# Mutations in a nanobody against an indolethylamine N-methyltransferase-like protein

The target is an indolethylamine N-methyltransferase-like protein from Pelobatidae, or possibly one domain of it.

Target sequence: MSSTDLKYYHEHHFESKQFLDAYCSPKADECLLKDVVENPMNCLQKELITGHIHGDMLIDISIGPNICHLMPICKFFKEITVLKFNDLCITELKKWLNSHEEAYDWSHASNLMLDLEEKSGGKQAIEELLKSKIKRVLKCDLSKDSLTDPIVLPKADCIISAWAMETINKDKNDYIINFRKISSLLKPGGRLILFGSFNVSYYIVAGHKYGAVTYDEEFLRKVLKDEEYLTEVFQVKDRETPTDYVDYEKTVFVIALKQREG

Starting nanobody, numbered sequentially along the chain: QVQLQESGGGLVQPGGSLTLSCAASGYTSEALVAGWFRQAPGKENEGVAAIIVDFGFATYADSVKGRFTISRDNAKDTVYLRMNSLKPEDTAIYYCASLRSDSSDPRPELYWGQGTQVTVSS

All structures and effects on binding described here are computed predictions, not measurements.

## T59→I

The CDR2 mutation T59→I is predicted to be neutral, and the starting design remains the running best. Binder T59 rests against target I49, and isoleucine does the same. Both side chains are β-branched, and the added hydrophobicity seems to offer little at a contact that threonine already makes.

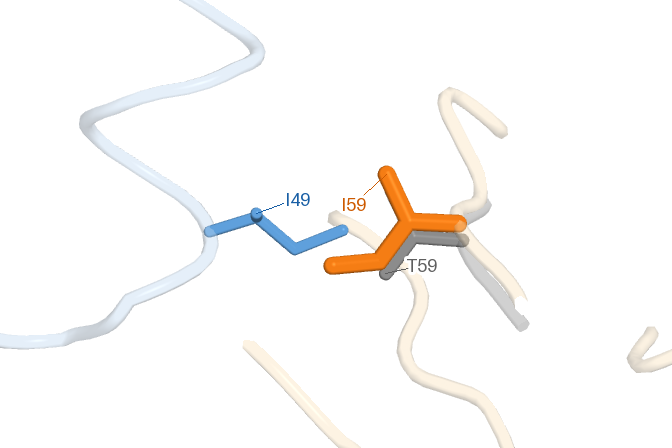
T59→I beside target I49, with the old side chain in gray, the new one in orange and the target in blue. Each close-up shows one of several predicted models, with close polar atoms joined by dashes; the text goes by what most predictions agree on, which may be fewer bonds.

## G56→K

Predicted binding is much weaker with G56→K in CDR2, so glycine stays. G56 only grazes target L114 and D115, and the mutant cannot be placed reliably on the target. Although lysine might in principle pair with D115, the loop may need glycine's small size or its unusual backbone freedom.

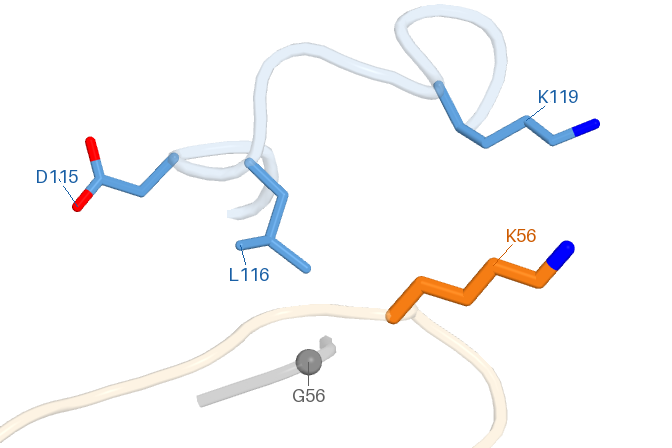
G56→K with target D115, L116 and K119.

## V33→R, D54→P and L99→F

The calculation strongly disfavors the combination of V33→R, D54→P and L99→F, and none is kept. In the running best, binder V33 lies against target I49 and F76, binder D54 forms a salt bridge with target K75, and binder L99 meets target G51 and H54.

The mutant has no dependable bound structure. Arginine would bring charge into a hydrophobic contact, proline would remove the salt bridge and constrain CDR2, and phenylalanine would add bulk, but their effects cannot be separated.

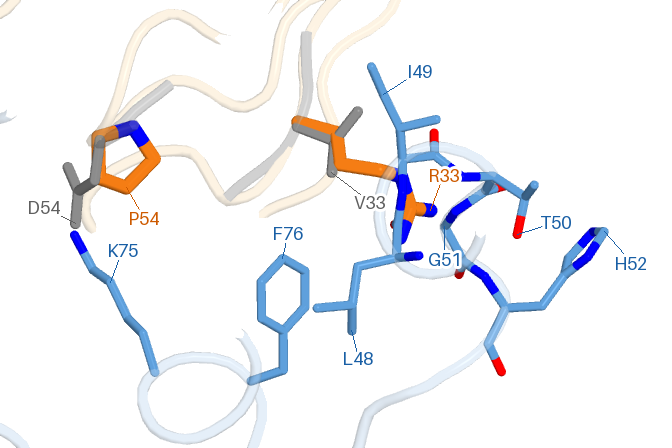
V33→R and D54→P laid onto the earlier design's pose, with target residues including I49, K75 and F76.

## I51→V

I51→V leaves predicted binding about the same and is not adopted. Either side chain at this CDR2 position only brushes target I49. The contacts with target K75 rearrange: it gains a hydrogen bond from the binder's V53 backbone and contact with F55, but loses its salt bridge to E30 and its packing with E30 and D54. These changes may roughly cancel.

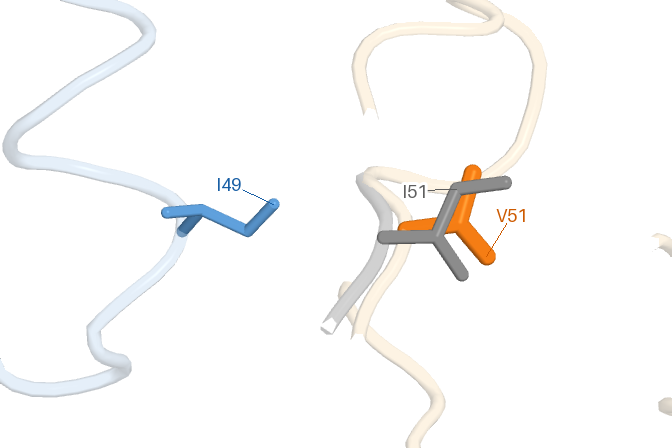
I51→V with target I49.

## F55→Y and S101→M

Together, F55→Y and S101→M are predicted to be beneficial, and this mutant becomes the running best. Binder Y55 keeps the ring's contacts with target P72, M113 and I126, while its hydroxyl adds hydrogen bonding to the backbone of target M71 and P72.

In CDR3, S101 has no consistent partner, whereas the longer methionine reaches target F76 and K78. Both mutations add plausible interactions, so neither can take the credit alone.

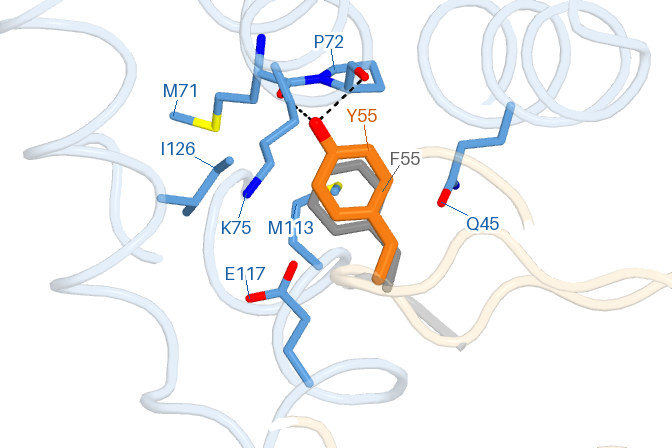
F55→Y among target residues including M71, P72, M113 and I126.

## D105→R

D105→R in CDR3 is favored by the calculation and is carried forward. Binder D105 makes only marginal contact with target K78, while R105 hydrogen-bonds to it through its own backbone. Binder P106 loses a contact with target D56. Since the new bond does not use the arginine side chain, the gain may reflect a change in loop conformation or overall charge.

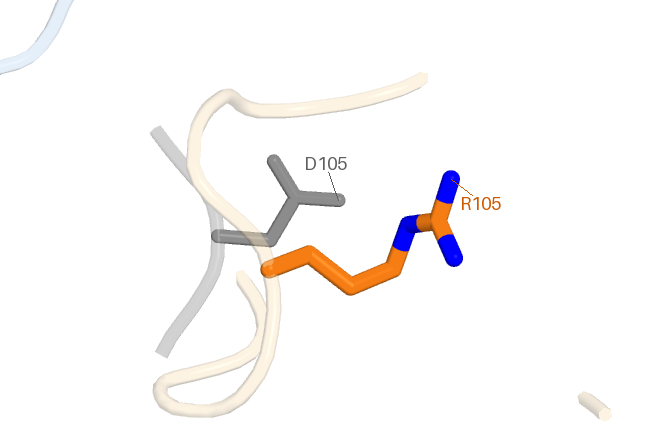
D105→R, with no target residue close enough to be drawn.

## I51→W

I51→W is predicted to be highly deleterious and is discarded. Isoleucine here scarcely reaches target I49, yet the tryptophan mutant has no well-defined binding mode. A large, rigid indole may not fit at the base of CDR2 without displacing the neighboring residues that engage the target.

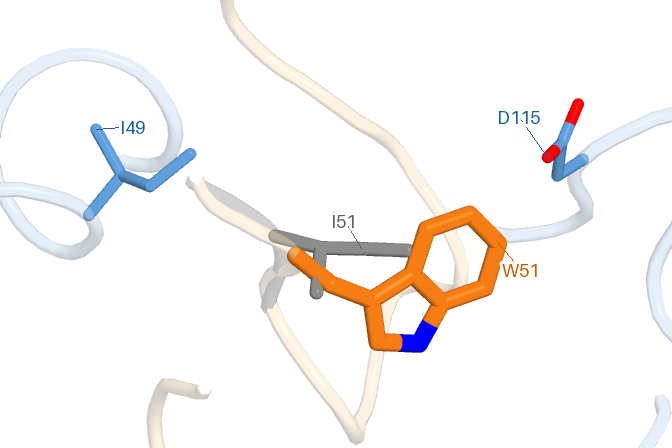
I51→W laid onto the earlier design's pose, with target I49 and D115.

## F57→V and S103→F

With F57→V and S103→F, predicted binding is weaker, and the running best is unchanged. The binder's F57 ring spans target Q45, K46 and I49, but valine only skims Q45 and I49. Binder position 103 stays at the fringe of target K78 with either side chain.

Contacts also shift elsewhere, and the losses include the salt bridge from binder E30 to target K75 and the hydrogen bond from binder Y55 to target M71. Removal of the ring at 57 is the likelier cause, though this mutant does not isolate it.

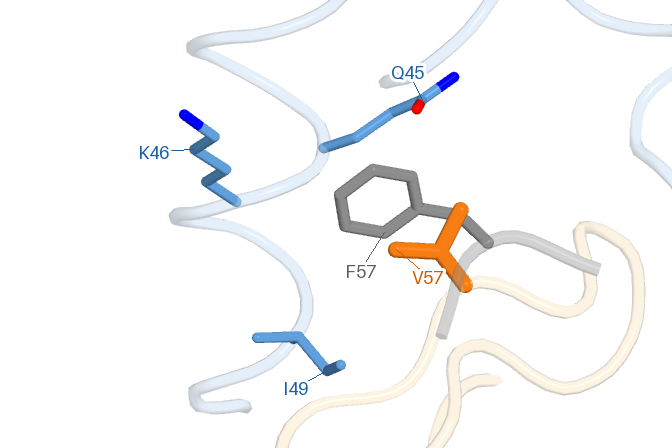
F57→V with target Q45, K46 and I49.

## Y55→F and R105→S

The pair Y55→F and R105→S is disfavored, so Y55 and R105 remain. Phenylalanine still sits against target P72, M113 and I126 but cannot hydrogen-bond to the backbone of M71 and P72. Serine preserves the main-chain bond to target K78. The contacts point to the missing hydroxyl, although loss of the arginine's charge may also contribute.

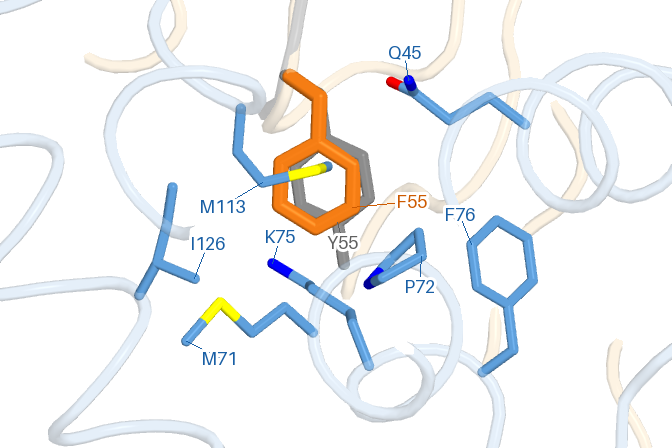
Y55→F among target residues including M71, P72, M113 and I126.

## D102→S

The calculation is indifferent to D102→S in CDR3, and the mutation is not retained. A glancing contact with target K78 becomes a hydrogen bond from the binder's S102 backbone, and binder L99 gains contact with target F76. However, binder R107 now lies near the similarly charged target K187, which may offset these additions.

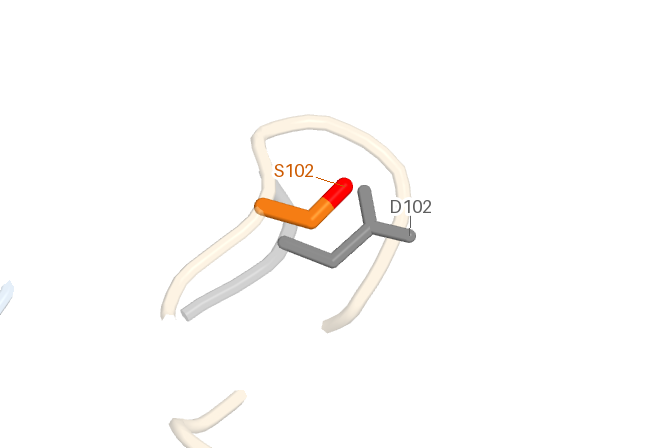
D102→S, with no target residue near enough to be shown.

## A31→S, F57→Y and A58→K

Predicted binding is stronger with A31→S, F57→Y and A58→K, and all three enter the running best. Binder position 31 goes from no stable contact to a faint one with target K75, and Y57 covers target Q45, K46 and I49 as phenylalanine does. Binder A58 hardly reaches target I49, whereas K58 forms a salt bridge with target D115.

Nearby, the backbones of binder G56 and target M113 become hydrogen-bonded. Target K75 loses its salt bridge to binder E30 but gains contact with Y55 and a hydrogen bond from the V53 backbone. The new charge pair is an attractive explanation, but the gain belongs to the mutations as a group.

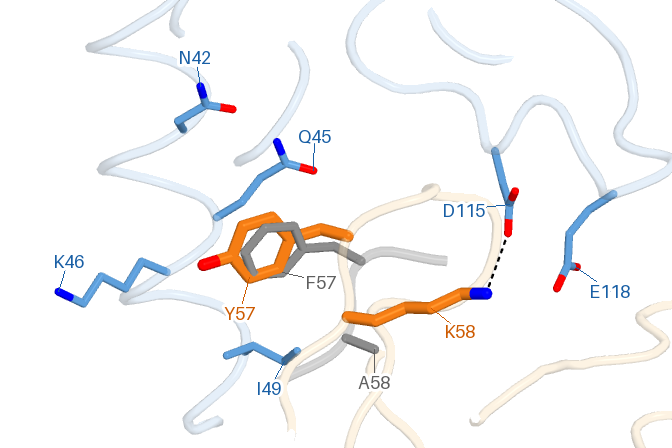
F57→Y and A58→K with target residues including Q45, K46, I49 and D115.

## I52→V, T59→M and P108→Q

The mutant carrying I52→V, T59→M and P108→Q is heavily disfavored and is set aside. In the running best, binder I52 fits against target Q45, I49 and F76, binder T59 against target I49, and binder P108 against target H54.

No trustworthy complex emerges for the mutant, so its contacts are unknown. Valine could underfill the hydrophobic patch, methionine could crowd it, or glutamine could loosen a CDR3 conformation held by proline.

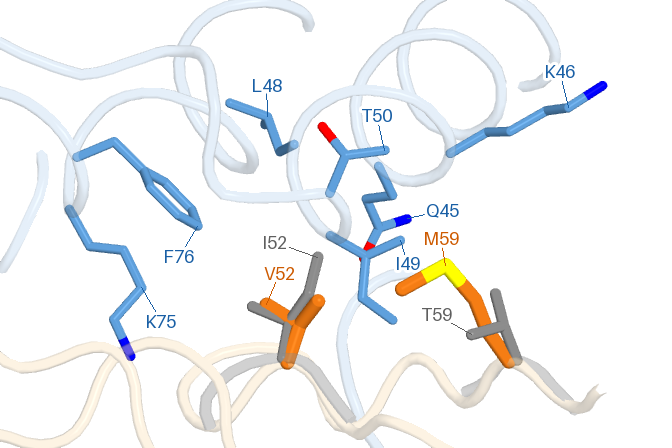
I52→V and T59→M laid onto the earlier design's pose, with target residues including Q45, I49 and F76.

## I52→L and Y57→F

Combining I52→L with Y57→F is predicted to be deleterious, and neither is kept. Leucine retains the contacts with target Q45, I49 and F76 and adds L48, while phenylalanine meets the same residues as tyrosine. Binder E30 gains contact with target K75, but binder Y55 loses its hydrogen bond to the backbone of target P72. Either conservative change may shift CDR2 enough to disturb that bond.

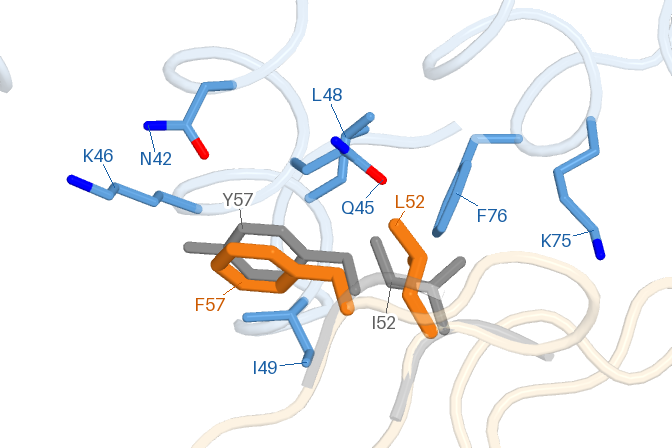
I52→L and Y57→F with target residues including Q45, K46, L48, I49 and F76.

## Y57→L

Y57→L weakens predicted binding, so tyrosine stays. Leucine still touches target Q45, K46 and I49, and binder I52 and Y55 gain some packing. However, binder G56 loses its backbone hydrogen bond to target M113, binder K58 loses its salt bridge to target D115, and binder R107 nears target K187. The aromatic side chain may therefore help position its neighbors as well as cover the target helix.

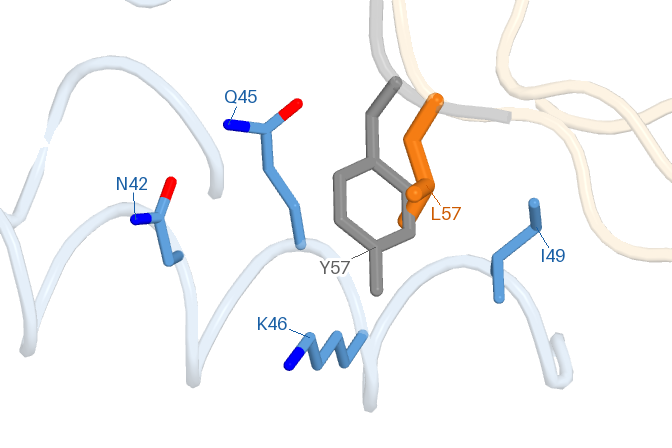
Y57→L with target N42, Q45, K46 and I49.

## I51→M

The calculation favors I51→M, which joins the running best. Isoleucine lightly touches target I49 and E118, and methionine only brushes I49, so the contacts do not explain the gain. With valine neutral and tryptophan strongly disfavored in earlier backgrounds, one possibility is that a flexible, unbranched side chain of moderate size supports CDR2 better.

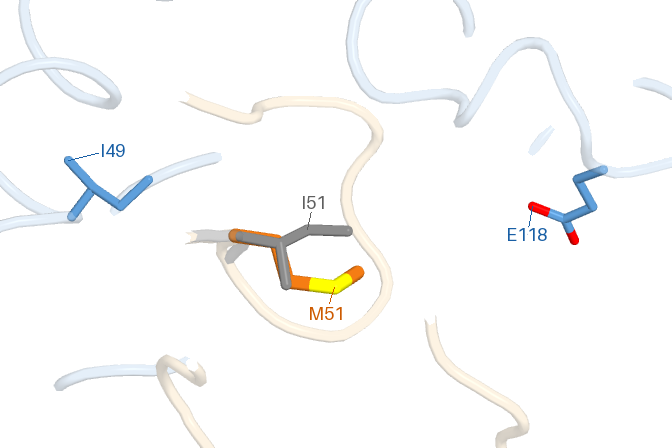
I51→M with target I49 and E118.

## The final design

The best design overall carries A31→S, I51→M, F55→Y, F57→Y, A58→K, S101→M and D105→R. Its predicted binding is much stronger than that of the starting nanobody, and its interface is modelled with confidence.

Final sequence: QVQLQESGGGLVQPGGSLTLSCAASGYTSESLVAGWFRQAPGKENEGVAAMIVDYGYKTYADSVKGRFTISRDNAKDTVYLRMNSLKPEDTAIYYCASLRMDSSRPRPELYWGQGTQVTVSS

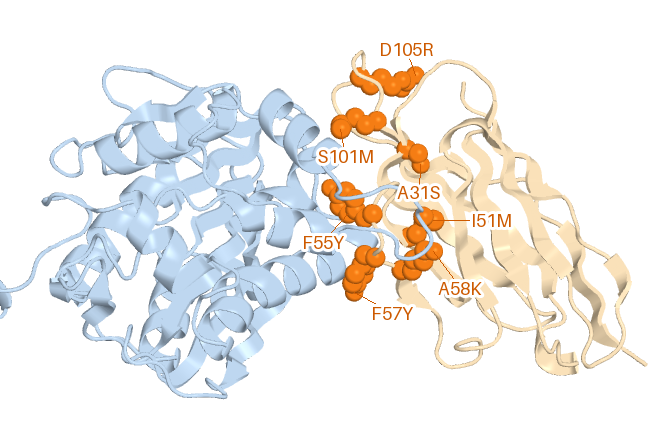
The final complex, with the target in pale blue, the binder in pale orange and side chains that differ from the start as orange spheres.

## What the predictions favor against this target

The predictions favor a largely hydrophobic surface over target I49 and F76, supplied by binder L32, V33, A50, I52 and T59. CDR2 carries much of the interface. Its preferred form has tyrosine at 55 to hydrogen-bond to the backbone of target M71 and P72, glycine at 56 beside target M113, an aromatic ring at 57 across target Q45, K46 and I49, and lysine at 58 opposite target D115. Methionine is preferred at 51 despite making little contact.

In CDR3, the favored design sets M101 against target F76 and K78, bonds the R105 backbone to K78, and rests L99 and P108 on target G51 and H54, respectively. Support for binder Y55, K58 and M101 comes only from combined mutations.

Single mutations argue against tryptophan at 51, lysine at 56 and leucine at 57. Combined ones suggest, less firmly, avoiding charge at 33, proline at 54, replacement of I52 and removal of the Y55 hydroxyl. Extra hydrophobicity at 59 or an extra backbone hydrogen bond at 102 brings no predicted gain.